# A minibinder against propionate CoA-transferase

The target, propionate CoA-transferase from Desulfobotulus (possibly a single domain of it): MTNPAEEKKLEKRFSYDPEKNRFYVNFENYSIDSERDIHRIEFLVAEQLSHLDKRVDAIVNYENFNIKQDLMQNYTNMVNRLMEHFYAGVTRYTTSASLREELGKSLQQQQVKPNFYSSNEDAERALQP

The starting 73-residue minibinder: NNLEGYSEAEKELIKLFDEYQKKIEEVDEDNGGDEEIKEEYWEEFVPKLIGFLPKLTWRRILKLRREWKKMKR

Co-folded model of the target and the binder:
């Protein structure tokens, strides 16, 4: 059953800073429990970024992020599509070494560089090529 | 229906937009605009949009939706 309050919460997890050309994704304390969640994420990102004539740099906060193991491949497939259409550079962070290993491996299977860091500061620093 | 200038994939996508809009209108007329029923149609609709990749980009899909909305008013 879809919870409208949770959909509004999801929209608030995304923000775009036009001065830095930076797209912030806050998955702190977020759980992906179904393909529906993955579809909503992809559509919301596309809806927010589709009017821009350029790719954006993105930072993704995965602190306390949870995803069912059987959805991992679907999720990283969706991440790959976002990389193809919208992102120029992407960094990611969480203090969880196990999540960095598990999600990073799945991203590499999609030929996406993990670019995972243990802190927001390191992830932001890494976007400055 | 004036679809001149659209590719075959774009014509198929416009047809999908028309079908989705018709379902939403039927919910408004037959079910009082029930949001849960509309959400079920949205959940069916989004995977079909994703199925147009890579034939079309997300930017083109959503630009076409905006153009389509202007045609329908």
């Amino acid at each position: 059953m879809t919870n409208p309050a949770e959909e509004k919460k999801l929209e608030k997890r995304f923000s775009y800073d036009p001065e830095k050309n930076r797209f912030y994704v806050n998955f702190e304390n977020y759980s992906i429990d179904s393909e529906r969640d993955i579809h909503r994420i992809e559509f919301l990102v596309a809806e927010q970024l589709s009017h821009l004539d350029k790719r954006v740099d993105a930072i993704v906060n995965y602190e306390n992020f949870n995803i069912k193991q059987d959805l991992m491949q679907n999720y990283t497939n969706m991440v790959n599509r976002l990389m193809e259409h919208f992102y120029a550079g992407v960094t990611r962070y969480t203090t969880s070494a196990s999540l960095r290993e598990e999600l990073g491996k799945s991203l590499q299977q999609q030929q996406v560089k993990p670019n995972f860091y243990s802190s927001n500061e390191d992830a932001e620093r890494a976007l400055q090529p | 229906n004036n679809l001149e200038g659209y590719s075959e994939a774009e014509k198929e996508l416009i047809k999908l937009f028309d079908e989705y809009q018709k379902k939403i209108e039927e919910v408004d007329e037959d079910n009082g605009g029930d949001e849960e029923i509309k959400e079920e149609y949205w959940e069916e609709f989004v995977p079909k949009l994703i199925g147009f990749l890579p034939k079309l980009t997300w930017r083109r899909i959503l630009k076409l939706r905006r153009e389509w909305k202007k045609m329908k008013r």

The site was mostly helical. Binder helix 2 ran from the target's N-terminal segment across Arg36, His39, Arg40 and Phe43, while helix 3 faced target Ala46, Ser50, His85 and Phe86. All structures and changes in binding were computed, not measured. Each variant was compared with its parent, the best design up to that point.

## The two helices and their connecting loop

E39D/R59M lowered predicted affinity relative to the parent. The shorter binder Asp39 lost the salt bridge to target Arg40. Binder Arg59 had hydrogen-bonded to the backbone of target Leu52, Lys54 and His85, whereas methionine, with no side-chain donor, only rested against Ser50. Either loss could have contributed.

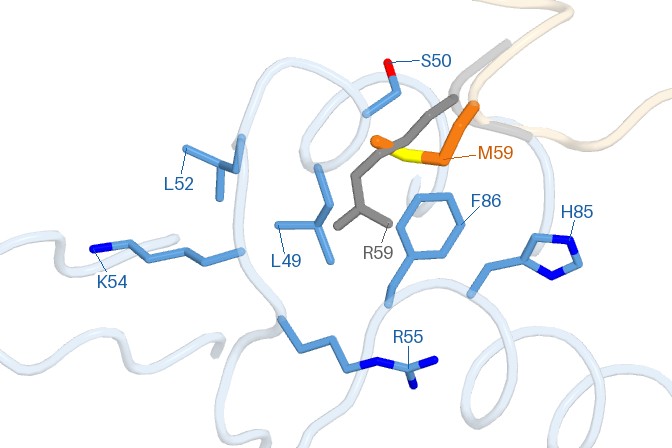
R59M near target Ser50, Leu52, Lys54 and His85, with the old side chain gray, the new one orange and target residues blue. Dashes in these pictures mark polar contacts in a single prediction; the description keeps to bonds found in a majority of the models.

With E39L/L53A, modelled binding was severely impaired. Binder Leu39 traded the bridge to target Arg40 for a nonpolar contact with Pro4, and in the binder's loop, Ala53 no longer reached target His85.

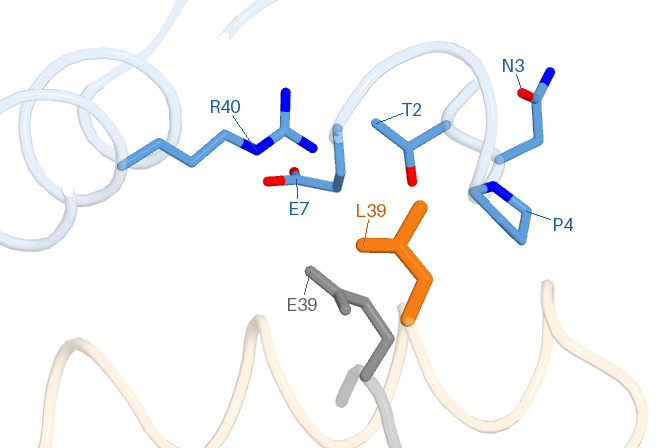
E39L beside target Pro4, Glu7 and Arg40.

L53E/R65H was predicted to bind far more weakly than the parent. The complex could not be modelled reliably, so the new contacts were unknown. Binder Arg65 had only grazed target Phe43, which makes the charge replacing Leu53 beside target His85 a plausible but unproven cause.

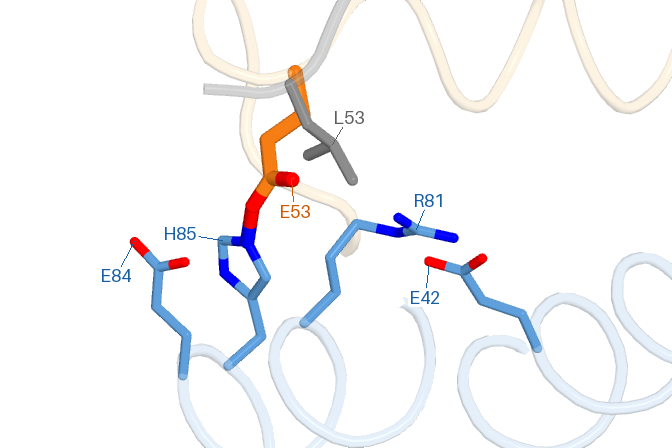
L53E near target Glu42, Arg81, Glu84 and His85.

The T57S/W58L binder fell far short of the parent in predicted binding, again without a trustworthy placement. Binder Trp58 had lain among target Phe43, Ala46, His85 and Phe86 and hydrogen-bonded to Glu42. Leucine lacks that donor and probably could not fill the space.

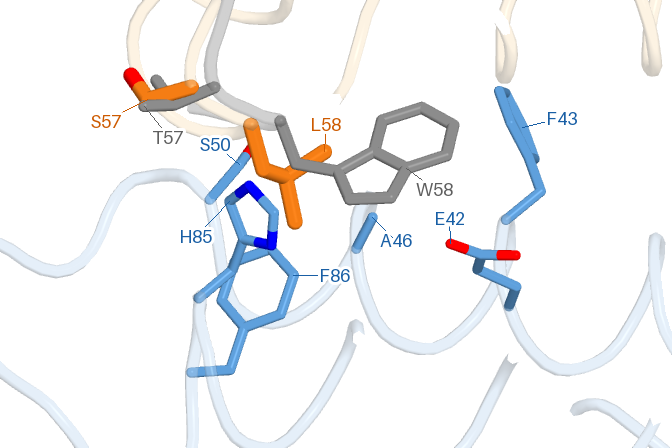
T57S/W58L laid onto the parent's pose, with target Glu42, Phe43, His85 and Phe86.

## Helix 2 and the target's N-terminus

E39Q appeared to favor complex formation in the prediction, and this variant became the parent. Binder Glu39 had bridged to target Arg40 but also sat near the negative Glu7. The neutral glutamine hydrogen-bonded to target Glu7 and touched Pro4 and Glu6. Relief of repulsion apparently outweighed the lost bridge. Meanwhile, target Arg36 switched salt-bridge partners from binder Glu43 to Glu40.

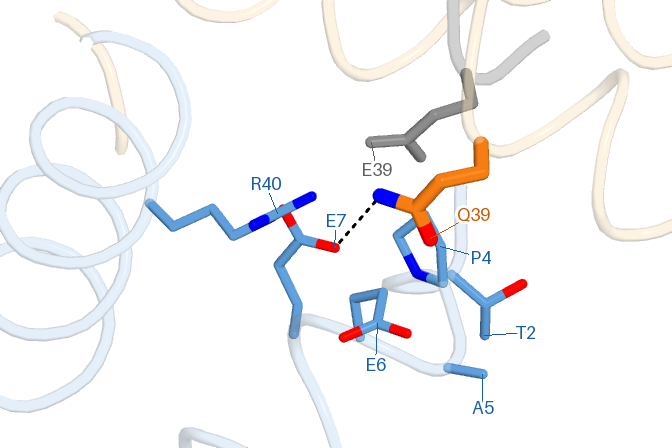
E39Q among target Pro4, Glu6, Glu7 and Arg40.

Following W42K/V46I, computed affinity rose, and both substitutions were carried forward. Binder Trp42 had spread over the target's N-terminus and hydrogen-bonded to Glu7. Lysine covered less surface but formed a salt bridge with that glutamate and still touched target Phe43. The larger binder Ile46 reached target Phe43 as well as His39. Charge pairing, fuller packing or both may have helped.

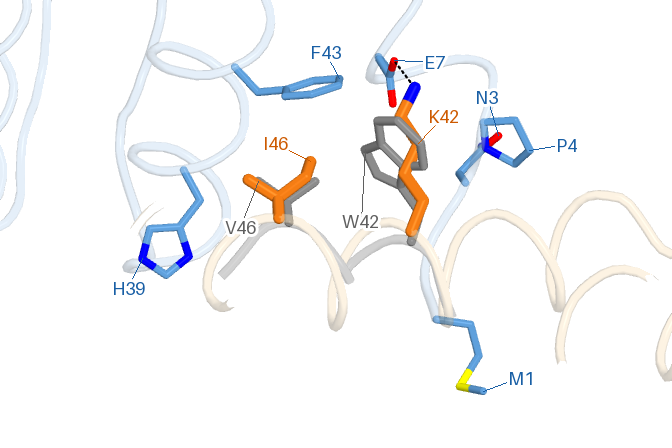
W42K/V46I with target Glu7, His39 and Phe43.

## The end of helix 2 and the start of helix 3

I50H greatly impaired predicted binding. Like isoleucine, binder His50 lay against target His39 and Glu42, and it even added a hydrogen bond to Glu42, so its own contacts did not explain the drop. The ring may have disturbed the fit nearby, since binder Pro47 lost target His39 and binder Lys42 lost target Phe43.

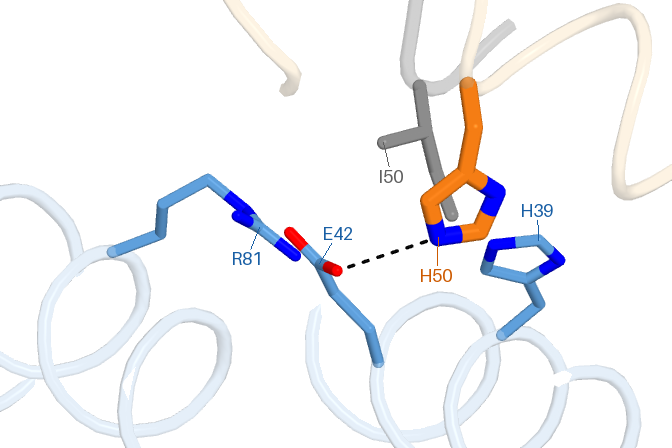
I50H beside target His39, Glu42 and Arg81.

Against the parent, I50V/R59K gave much weaker modelled binding. Binder Val50 fell short of target Glu42. Binder Lys59 kept the backbone hydrogen bond to target Leu52 but not those to Lys54 and His85, presumably because an amine cannot span acceptors as a guanidinium can.

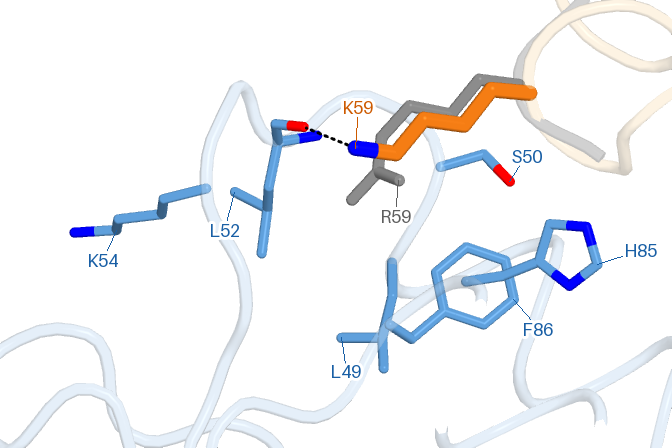
R59K with target Leu52, Lys54, His85 and Phe86.

The R59L binder was predicted to underperform the parent. Leucine retained contact with target Ser50 but gave up Phe86 and the backbone hydrogen bonds. This substitution came alone, so it pointed directly to a contribution from the arginine.

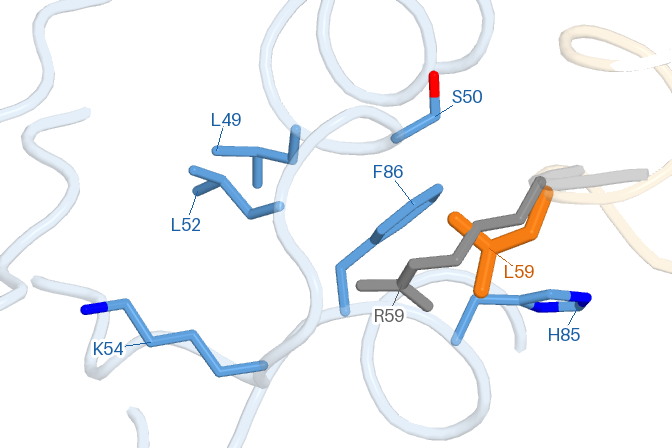
R59L near target Ser50, Leu52 and Phe86.

## Along the target's central helix

E43D/L62F seemed to promote complex formation in the model, and the pair was kept. Binder Asp43 preserved the salt bridge to target Arg40, though it remained near Glu7. Binder Phe62 held leucine's contacts with target Ala46, Glu47 and Ser50 and added Phe43. Aromatic packing is an attractive explanation, but neither substitution was tested alone.

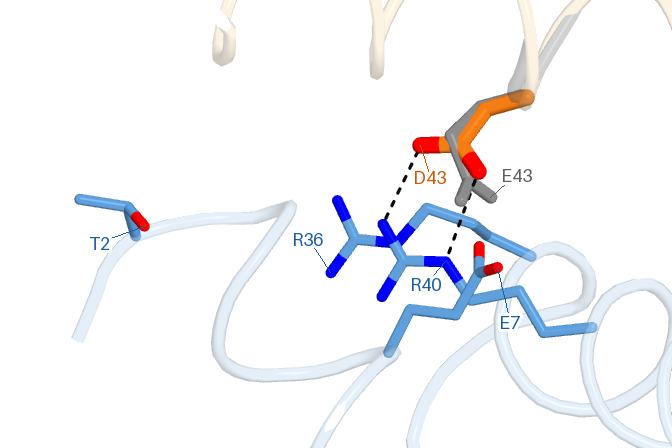
E43D among target Glu7, Arg36 and Arg40.

After Q39I/W58Q, predicted affinity fell steeply. Binder Ile39 could not hydrogen-bond to target Glu7. Binder Gln58 still bonded to target Glu42 but lost the indole's packing against that residue and Phe43, suggesting that a donor alone was a poor replacement for tryptophan.

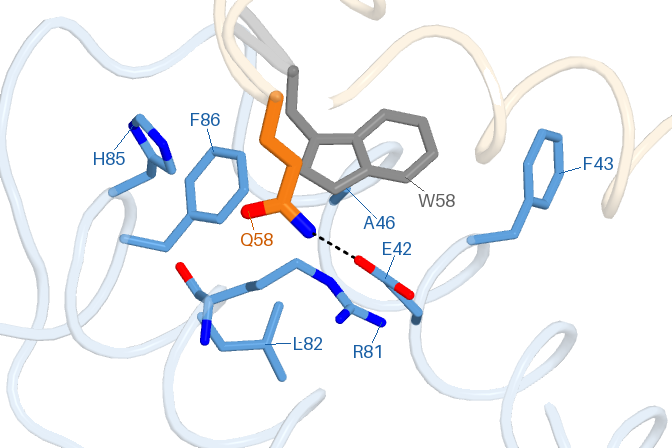
W58Q with target Glu42, Phe43, Ala46 and Phe86.

Under K42H/I50V, modelled binding was essentially preserved, and the parent stayed. Binder His42 replaced the salt bridge to target Glu7 with a hydrogen bond and also touched Pro4, while binder Val50 only skimmed the target. Valine was therefore tolerable here, which hints that Lys59 was the greater liability in I50V/R59K, unless His42 compensated.

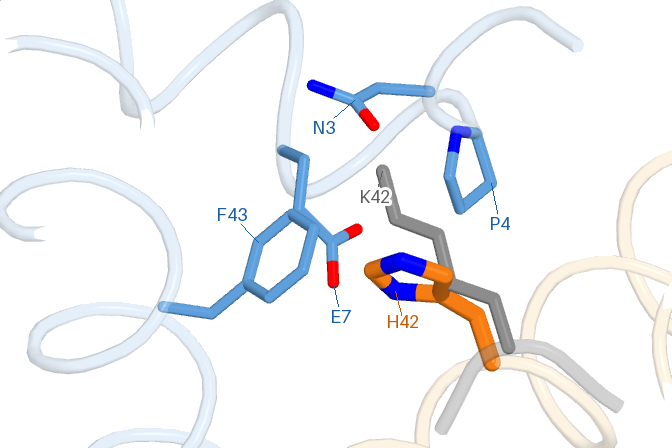
K42H beside target Pro4, Glu7 and Phe43.

R65K was about equivalent to the parent in predicted binding and was not retained. Binder Arg65 had formed a salt bridge with target Glu47, whereas lysine made no lasting contact. That bridge apparently contributed little, as is common for ion pairs exposed to water.

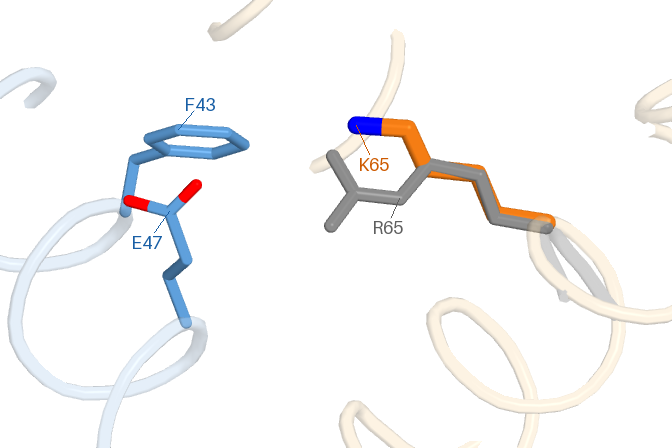
R65K near target Phe43 and Glu47.

The E35F/W58Y binder trailed the parent by a wide margin in computed binding. Binder Phe35 settled against target Pro4, but Gln39 lost its own contact there and its hydrogen bond to target Glu7. Binder Tyr58, like glutamine before it, bonded to target Glu42 yet missed Phe43. The damage could have come from either end.

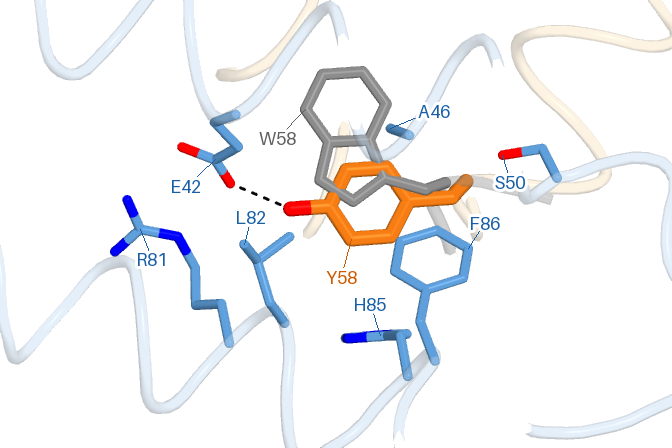
W58Y among target Glu42, Ala46, His85 and Phe86.

D43E/F62K was predicted to disfavor complex formation strongly. Binder Glu43 bridged to target Arg36 as well as Arg40, but binder Lys62 touched only target Ser50, abandoning Phe43, Ala46 and Glu47. Since earlier parents had carried Glu43, losing the hydrophobic side chain at 62 was the likelier cause.

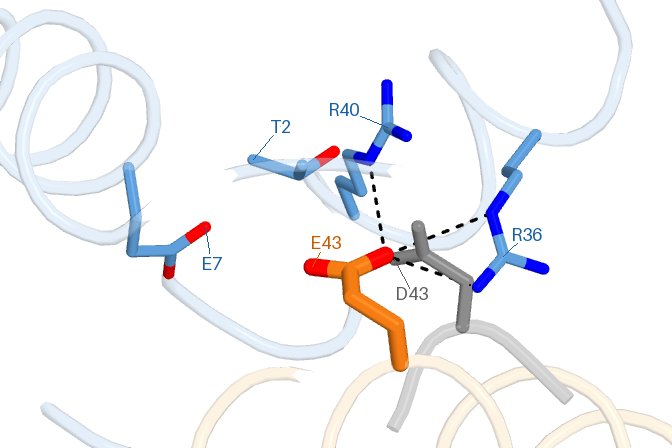
D43E with target Thr2, Glu7, Arg36 and Arg40.

## The binder's loop and the face of helix 2

With T57S, expected affinity held about level, and the parent was unchanged. Threonine and serine both merely brushed target His85. This suggested that W58L had driven the T57S/W58L result, although that was in a different parent.

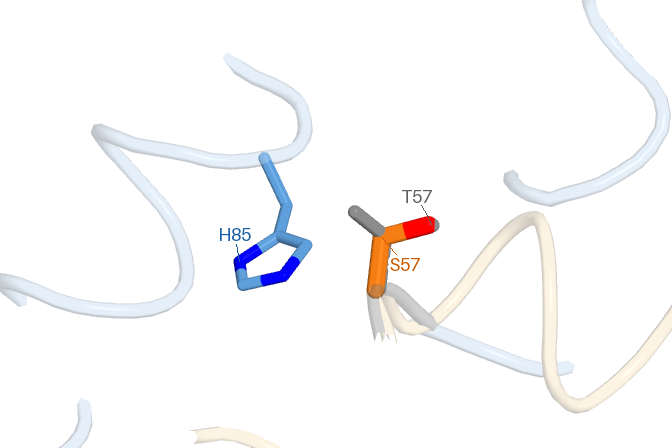
T57S beside target His85.

E36L/I46F sharply impaired predicted binding. Binder Leu36 sat more loosely against target Thr2 and Pro4 than glutamate had. Binder Phe46 kept target His39 and Phe43 and added Arg40, but binder Lys42 lost its contact with target Phe43. The ring may have been too bulky, though its effect was not isolated.

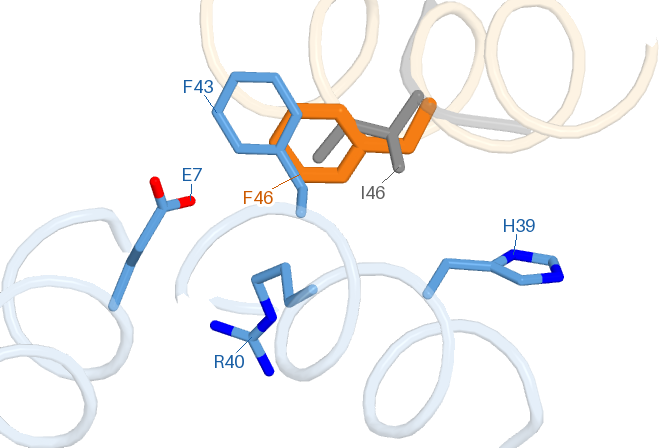
I46F among target His39, Arg40 and Phe43.

## The interface as a whole

The best design carried E39Q/W42K/E43D/V46I/L62F and was predicted to bind far better than the start, with a confidently modelled interface.

Its sequence: NNLEGYSEAEKELIKLFDEYQKKIEEVDEDNGGDEEIKQEYKDEFIPKLIGFLPKLTWRRIFKLRREWKKMKR

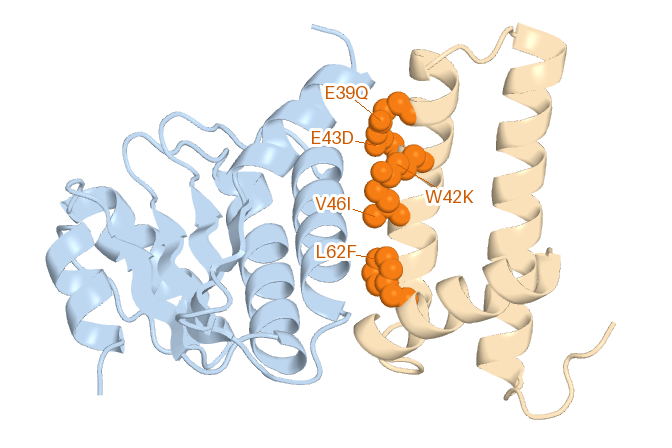
The final complex, with the target pale blue, the binder pale orange and side chains that differ from the start as orange spheres.

The predictions favored a binder that surrounded target Phe43 with well-fitted hydrophobic side chains: tryptophan at 58, which also bonded to target Glu42, phenylalanine at 62 and isoleucine at 46. Beside this core, they favored arginine at binder position 59 to engage the target backbone, and a branched aliphatic residue at 50. Target Glu7 was best met by a neutral amide at binder position 39 and a donor such as lysine or histidine at 42, while an acid at binder position 43 paired with target Arg40.

Binder positions 57 and 65 tolerated conservative changes. The predictions argued against histidine at 50 and leucine at 59 and, on the less certain evidence of paired substitutions, against smaller residues at 58, lysine at 62, phenylalanine at 46, nonpolar residues at 39, and alanine or glutamate in place of Leu53.